Scientist: A tryptophan on one of the target's strands meets two of the binder's helices. The target is an ArsR family transcriptional regulator from Paenibacillaceae, and the binder is a 79-residue minibinder.

The target sequence is: MQEIHEMAEQFKLLGDKTRLTMLALLKERALCVYEIVELLDTSQPNASQHLRKLKDAGLVIETRKGQWIYYSLNVENKPYIHAVLSHIPSLKEKTDQMNNNCCE

The starting binder is: SNPDSPEDQEETARLRAGFERARVILREVQRRRAAAGLGGPLTRERRNGLYRDFYAAARAAGLDVTDTDLQTDFFFLTR

Predicted complex (target, then binder):
């Protein structure tokens, strides 16, 4: 079992609508920055800061394919985070509406 | 929006300043590309070319942000 302090810090990360929405979208599949920006309702500095916080906490992995940046969920070894996300209704309909992965 | 620590507020201000500089750079790149016949709706190919030109212009101008921040800026500015 994780320490209560560690859980509290991670739950603070989840306690933001934008960050939680990002994780819920990534639960469906890996997304490029284009797809994340298209699906978010927030300002640019907030989006950039939230992605950095999620990456620094190890909840997402950033990778590059050509010139484009992709994010994927990284909660397989964090079972209580995985459990929280399982309670969020699927956003598959939203991610399915995207025309494409990031260019190339 | 989430009320954050003073440290987070400073980072947000830095990101906002970088975004505004990126906006100016992107407008200039878009003007040059439109003059060269590359304006109009952003197809995948036009978006790829626009980002390459934007990235080069941002680096030439010395914009001190990460590649991730630049790409995030780009997609917010072109949405």
């Amino acid at each position: 079992m994780q320490e209560i302090h560690e859980m509290a810090e991670q739950f603070k990360l989840l306690g933001d609508k934008t960050r939680l929405t990002m994780l819920a979208l990534l639960k469906e599949r890996a997304l490029c920055v284009y797809e994340i920006v298209e699906l978010l309702d927030t300002s640019q500095p907030n989006a950039s800061q939230h992605l950095r916080k999620l990456k620094d906490a190890g909840l997402v992995i950033e990778t590059r394919k050509g010139q484009w940046i992709y994010y994927s969920l990284n909660v397989e070894n964090k079972p209580y985070i995985h459990a929280v996300l399982s309670h969020i209704p699927s956003l598959k309909e939203k991610t399915d509406q995207m025309n494409n992965n990031c260019c190339e | 929006s989430n009320p954050d620590s003073p440290e987070d507020q400073e980072e947000t201000a830095r990101l906002r300043a970088g975004f505004e500089r990126a906006r100016v750079i992107l407008r200039e790149v878009q003007r040059r590309r439109a003059a060269a016949g590359l304006g109009g709706p952003l197809t995948r190919e036009r978006r790829n070319g626009l980002y390459r030109d934007f990235y080069a212009a941002a680096r030439a101008a010395g914009l001190d942000v990460t590649d991730t921040d630049l790409q995030t800026d780009f997609f917010f500015l072109t949405r």

What surrounds that tryptophan?

Colleague: It is target W68, and binder N48, Y51, Q71 and F75 gather around it. All structures and outcomes here are computed predictions, untested by experiment. Each mutant is made from and compared with the baseline, the best binder so far.

Scientist: Does the binder's T68M mutant still hold onto the target as well as before?

Colleague: No, it is predicted to hold on less well. In helix 3, threonine hydrogen-bonds to target E62 and rests against target Y71. Methionine keeps the latter contact and reaches target S48 and L51, but the added packing apparently cannot repay the lost hydrogen bond.

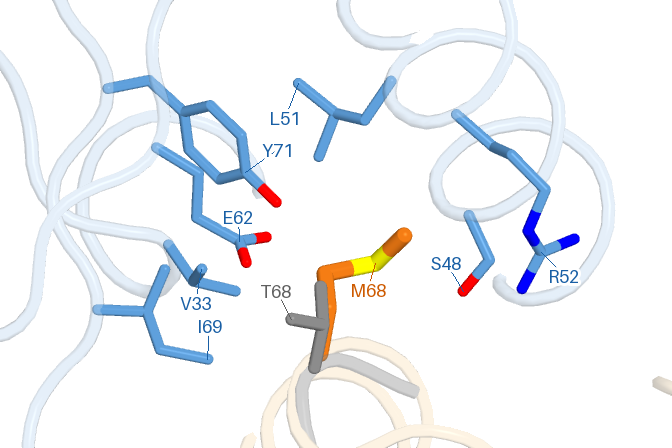
Binder T68M, with the old side chain gray, the new one orange, and target residues including S48, L51, E62 and Y71 blue. Each close-up shows one of several predicted models, with close polar atoms joined by dashes; the text goes by what most predictions agree on, which may be fewer bonds.

Scientist: Would the F75H mutant bind less well than the baseline?

Colleague: Yes, far less well in the prediction. This helix 3 phenylalanine lies against target V33, Y34, V37, W68 and C102. Histidine loses target V37 and C102, and its smaller, more polar ring probably suits this hydrophobic patch poorly.

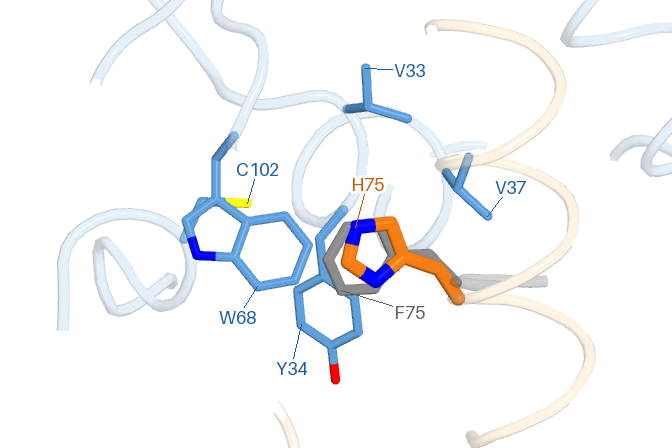
Binder F75H beside target V33, Y34, V37, W68 and C102.

Scientist: Should I expect R44Q to boost binding?

Colleague: No, expect essentially no change, so arginine stays. From helix 2 it only grazes target C103 and E104. Glutamine hydrogen-bonds to the backbone of target N101 and E104, but bonds to a potentially mobile chain end may be worth little.

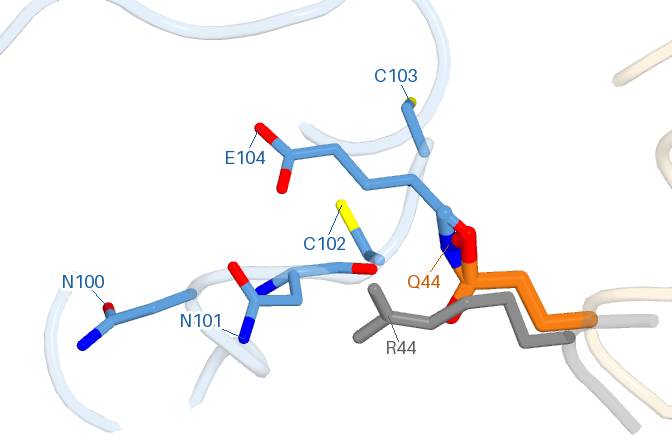
Binder R44Q with target residues N100 through E104.

Scientist: True or false: the mutant with N2P and D69E binds less tightly than the baseline.

Colleague: False; it is predicted to bind more tightly, and both mutations enter the baseline. Position 2, in a loop, has no stable target contact either way. In helix 3, D69E gives up a salt bridge to target R52 and just brushes target Q44 and S48. These contacts do not explain the gain, and neither mutation can be credited alone.

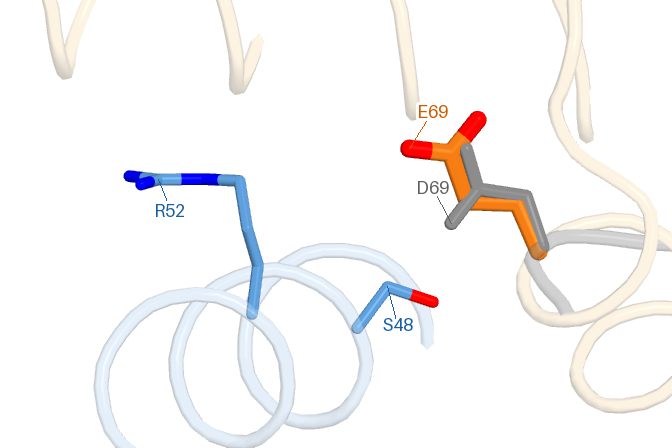
Binder D69E near target S48 and R52.

Scientist: Evaluate L15V with F75L: better binder, worse binder, or equivalent?

Colleague: A far worse binder, as modelled. In helix 1, L15 touches target P45, S48 and Q49, whereas valine reaches only the proline. Leucine at 75 keeps target Y34 and W68 but loses target V33 and V37. Both mutations shrink the packing surface, so either could be responsible.

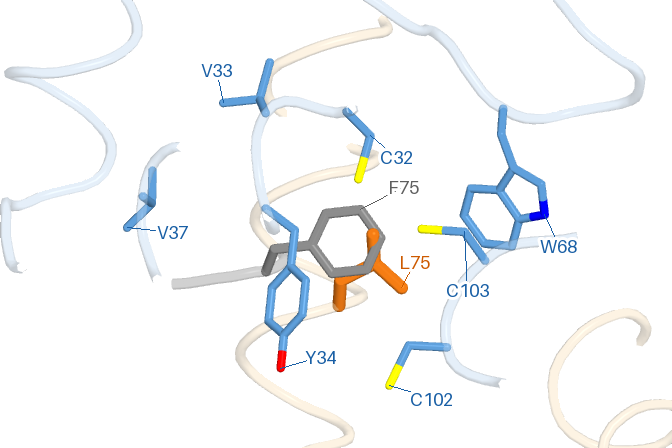
Binder F75L among target residues including V33, Y34, V37 and W68.

Scientist: With E11S and N48W, does the binder still hold on as well?

Colleague: No, its predicted hold is weaker. In helix 1, E11 has a salt bridge to target R52 and a hydrogen bond to target Q49, and the short serine loses both. In helix 2, tryptophan keeps the backbone hydrogen bond to target Q67 and adds packing on target Q67 and W68. The polar losses may outweigh that, or the bulky ring may carry its own cost.

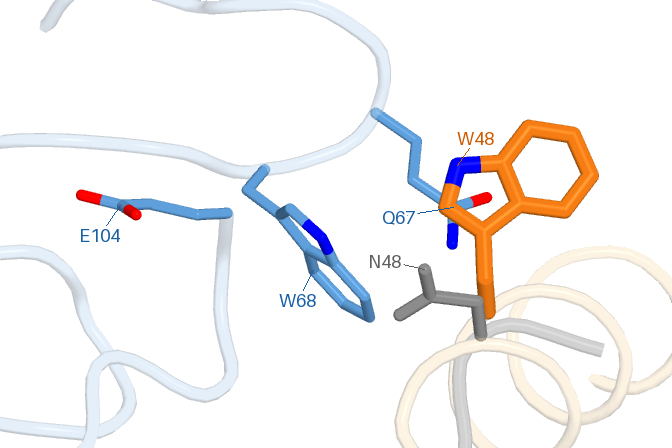
Binder N48W with target Q67, W68 and E104.

Scientist: Would the E69H mutant bind less well than the baseline?

Colleague: Yes, less well by prediction. Histidine settles against target S48, which glutamate only skims. Nearby, however, binder D67 loses its salt bridge to target R64, and binder T68 changes packing partners, so the cost may lie in disturbed neighbours.

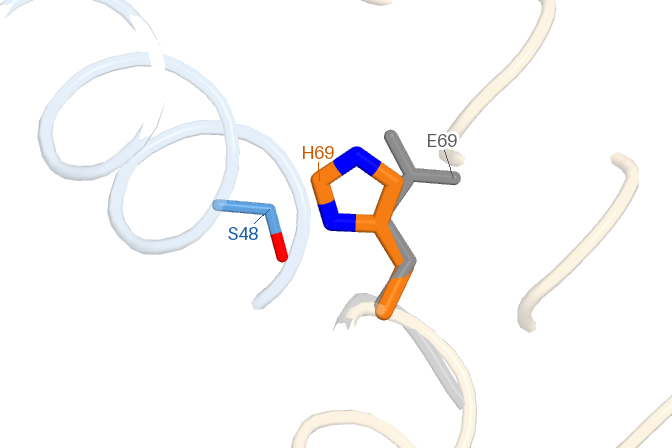
Binder E69H next to target S48.

Scientist: Should I expect a boost from F19Y?

Colleague: No, expect about the same binding, and the baseline keeps phenylalanine. Either ring in this helix 1 position leans on target Q44, and the added hydroxyl finds no target partner.

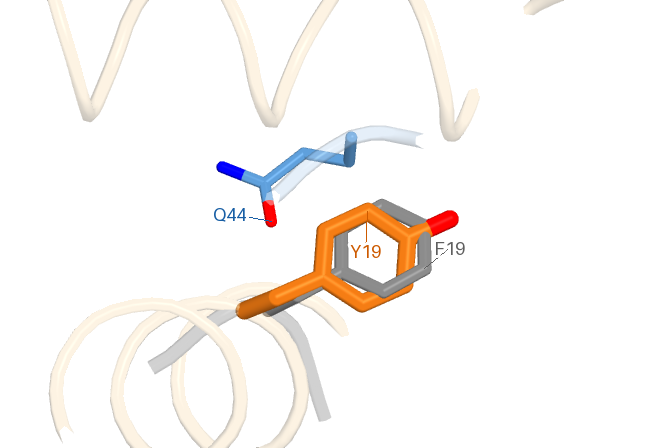
Binder F19Y next to target Q44.

Scientist: True or false: the F75M mutant binds less tightly than the baseline.

Colleague: True, and the predicted loss is large. Methionine retains target Y34 and W68 but lets go of target V33 and V37. Being hydrophobic seems insufficient here: a flexible chain probably cannot cover the patch as a broad, flat ring does.

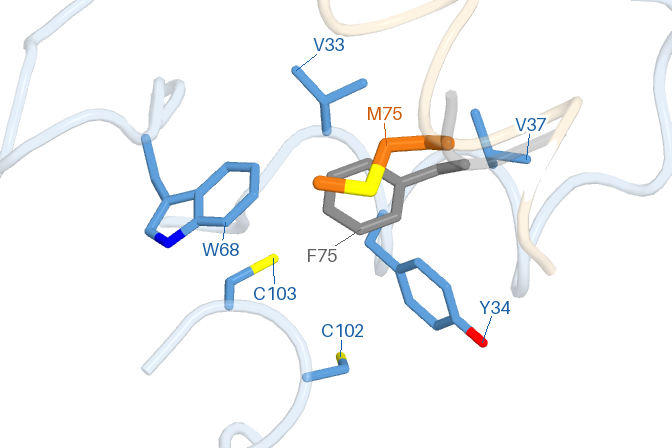
Binder F75M among target residues including V33, Y34, V37 and W68.

Scientist: How does F19N rate: better, worse, or equivalent?

Colleague: Worse, as computed. Asparagine still touches target Q44 and even adds a hydrogen bond to it. Since tyrosine is tolerated here, the ring's bulk may matter more than that bond. Asparagine also tends to be less favorable in helices.

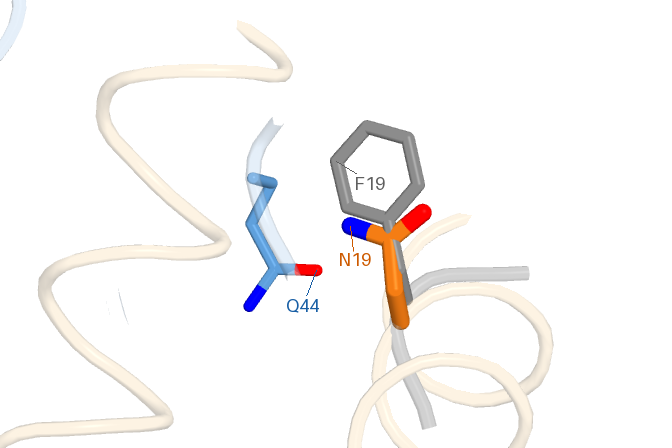
Binder F19N beside target Q44.

Scientist: Does the mutant with E69D and F75Y hold on as well as the baseline?

Colleague: No, it is predicted to hold on far less well. Aspartate at 69 loses even glutamate's glancing contacts. Tyrosine at 75 keeps only target Y34 from the hydrophobic patch, and binder D8 and T12 lose hydrogen bonds to target Q49. A hydroxyl may be hard to bury in that patch, though the pairing prevents blaming it alone.

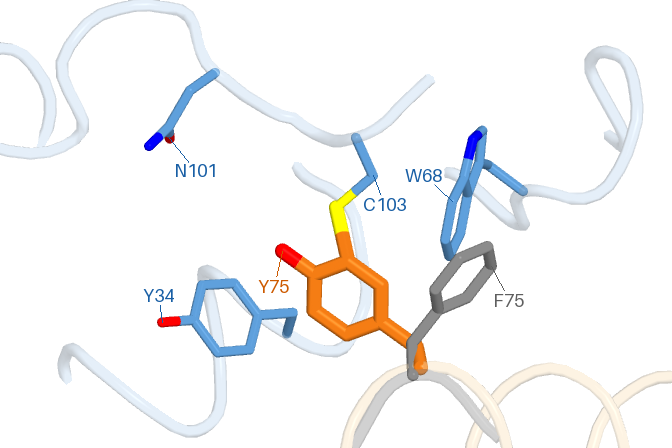
Binder F75Y near target Y34, W68, N101 and C103, with the old binder laid onto the new pose.

Scientist: Would D8N make it bind less well?

Colleague: No, it is expected to bind about as well, and aspartate stays. In helix 1, D8 has a salt bridge to target K53 and a backbone hydrogen bond to target Q49. Asparagine hardly reaches either, suggesting that these interactions add little.

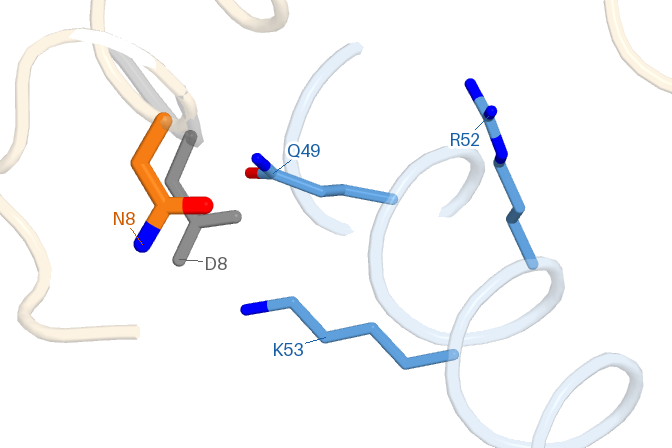
Binder D8N with target Q49, R52 and K53.

Scientist: Is Q71V likely to boost binding?

Colleague: No, expect a decline. This helix 3 glutamine nestles against target V33, W68 and I69 and hydrogen-bonds to the backbone of target Q67 and I69. Valine keeps only the isoleucine contact, and its lack of an amide to pair with that backbone is a likely cause.

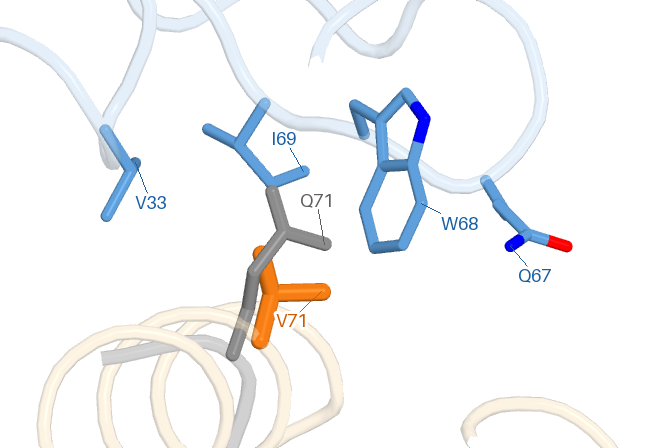
Binder Q71V beside target V33, Q67, W68 and I69.

Scientist: True or false: the F76Y mutant binds less tightly than the baseline.

Colleague: False; predicted binding is tighter, and this becomes the baseline. The helix 3 ring still sits against target V37, S43, Q44 and A47, while tyrosine adds hydrogen bonds to the backbone of target T42 and S43. Its hydroxyl plausibly satisfies polar groups at the patch's edge. Binder R79 also gains a salt bridge to target E38.

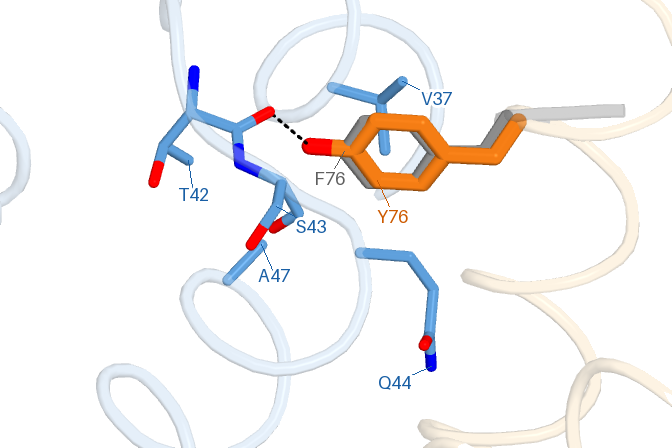
Binder F76Y with target V37, T42, S43, Q44 and A47.

Scientist: Evaluate R44K: better, worse, or equivalent?

Colleague: Equivalent in the prediction, so it is not carried forward. Arginine skims the target's tail, while lysine touches target N101 and forms a salt bridge with target E104. As with glutamine, extra contact there seems to buy little.

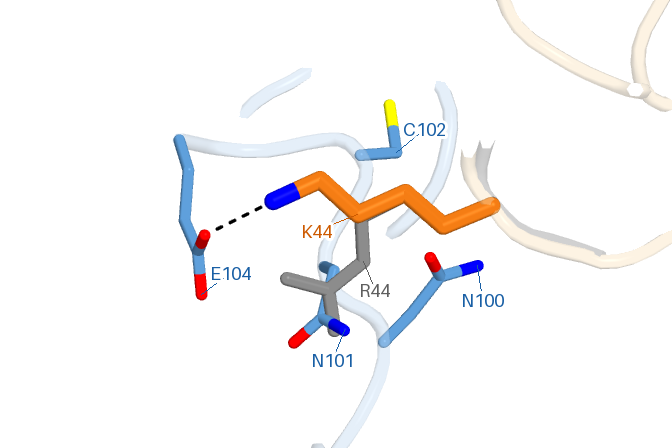
Binder R44K near target N100, N101, C102 and E104.

Scientist: Does the Q71M mutant still hold on as well as before?

Colleague: No, its modelled hold is far weaker. Methionine touches target R64 and I69 but loses glutamine's hydrogen bonds to the target backbone. The binder also shifts position, and its D8 and E11 lose hydrogen bonds to target Q49. Alongside valine, this suggests that length cannot substitute for the amide.

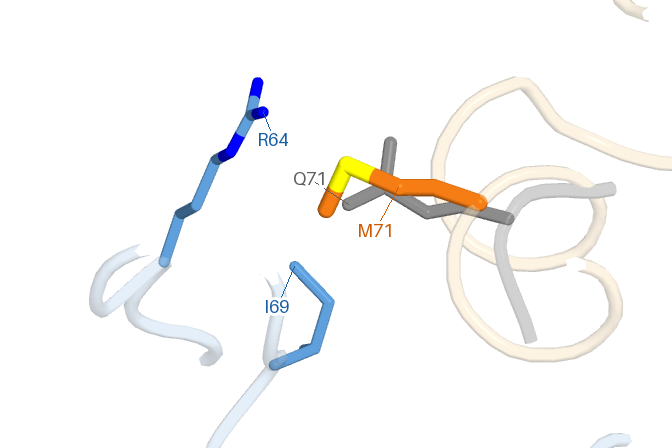
Binder Q71M near target R64 and I69, with the old binder laid onto the new pose.

Scientist: Would the mutant with Y76F and R79Q bind less well than the baseline?

Colleague: Yes, far less well by prediction. Phenylalanine preserves the ring's packing but drops the hydrogen bonds to target T42 and S43. At the binder's end, glutamine loses arginine's salt bridge to target E38 and most of its contact with target V37. Undoing F76Y probably contributes, while the share of R79Q is uncertain.

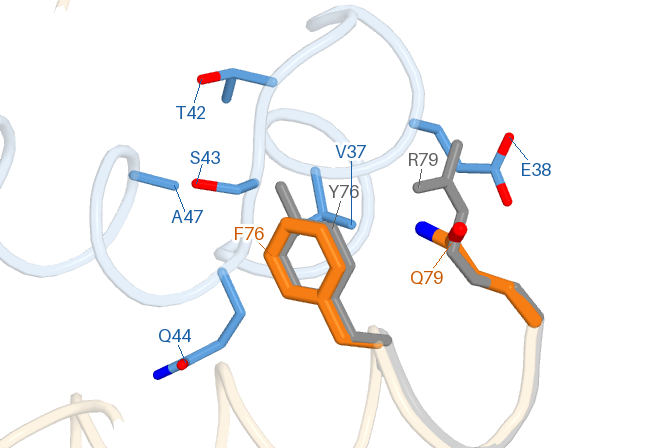
Binder Y76F and R79Q with target V37, E38, T42, S43, Q44 and A47.

Scientist: Should I expect T72V to boost binding?

Colleague: Yes, a boost is predicted, and valine joins the baseline. In helix 3, threonine only grazes target V33, V37, Q44, A47 and S48. Valine replaces its hydroxyl with a methyl and fits against target V33, probably a better match for that nonpolar surface. Binder L15 also gains a backbone hydrogen bond to target Q44.

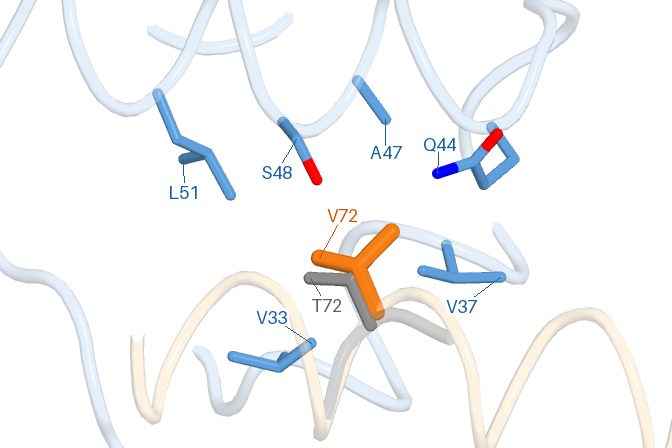
Binder T72V among target V33, V37, Q44, A47, S48 and L51.

Scientist: True or false: the mutant with F54L and R79Q binds less tightly than the baseline.

Colleague: True, much less tightly as computed. Neither residue at 54, in helix 2, makes lasting target contact, though leucine could alter the binder's own packing. Glutamine at 79 again loses the salt bridge to target E38, and binder F75 slips off target V33 and W68. The two mutations' effects cannot be separated.

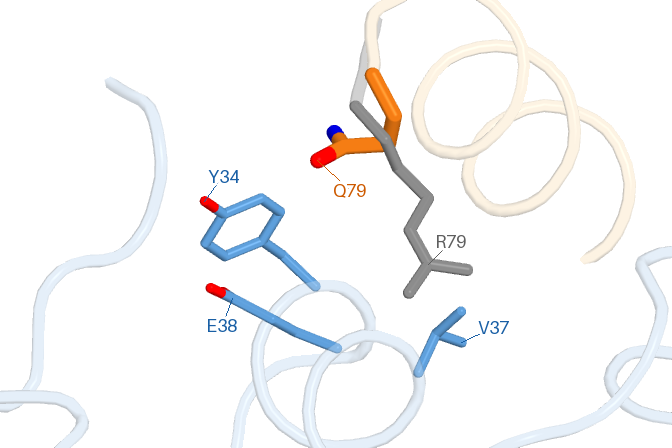
Binder R79Q near target Y34, V37 and E38.

Scientist: Which design comes out best overall?

Colleague: The one carrying N2P, D69E, T72V and F76Y. It is predicted to bind far better than the start, with a confidently modelled interface.

Its sequence is: SPPDSPEDQEETARLRAGFERARVILREVQRRRAAAGLGGPLTRERRNGLYRDFYAAARAAGLDVTDTELQVDFFYLTR

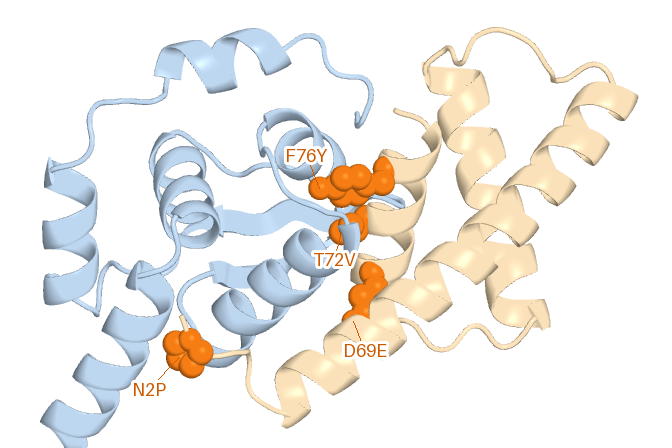
The final complex, with the target pale blue, the binder pale orange, and the side chains changed by N2P, D69E, T72V and F76Y as orange spheres.

Scientist: So what does this target want from a binder?

Colleague: The predictions favor an interface centred on helix 3. For nonpolar packing, they prefer phenylalanine at 75 against target V33, Y34, V37 and W68, with valine at 72 alongside. For hydrogen bonds, they prefer glutamine at 71 and tyrosine at 76 facing the target backbone, and threonine at 68 facing target E62.

In helix 1, they favor an aromatic ring at 19 against target Q44. Binder E11 and L15 also look worth keeping, as does R79 opposite target E38, though that evidence comes from paired mutations. Binder positions 8 and 44 tolerate the polar replacements tried.

They argue against replacing the phenylalanine at 75, even with something similar, against trading the hydrogen bonds at 68 or 71 for hydrophobic side chains, and against counting on the target's tail for extra grip.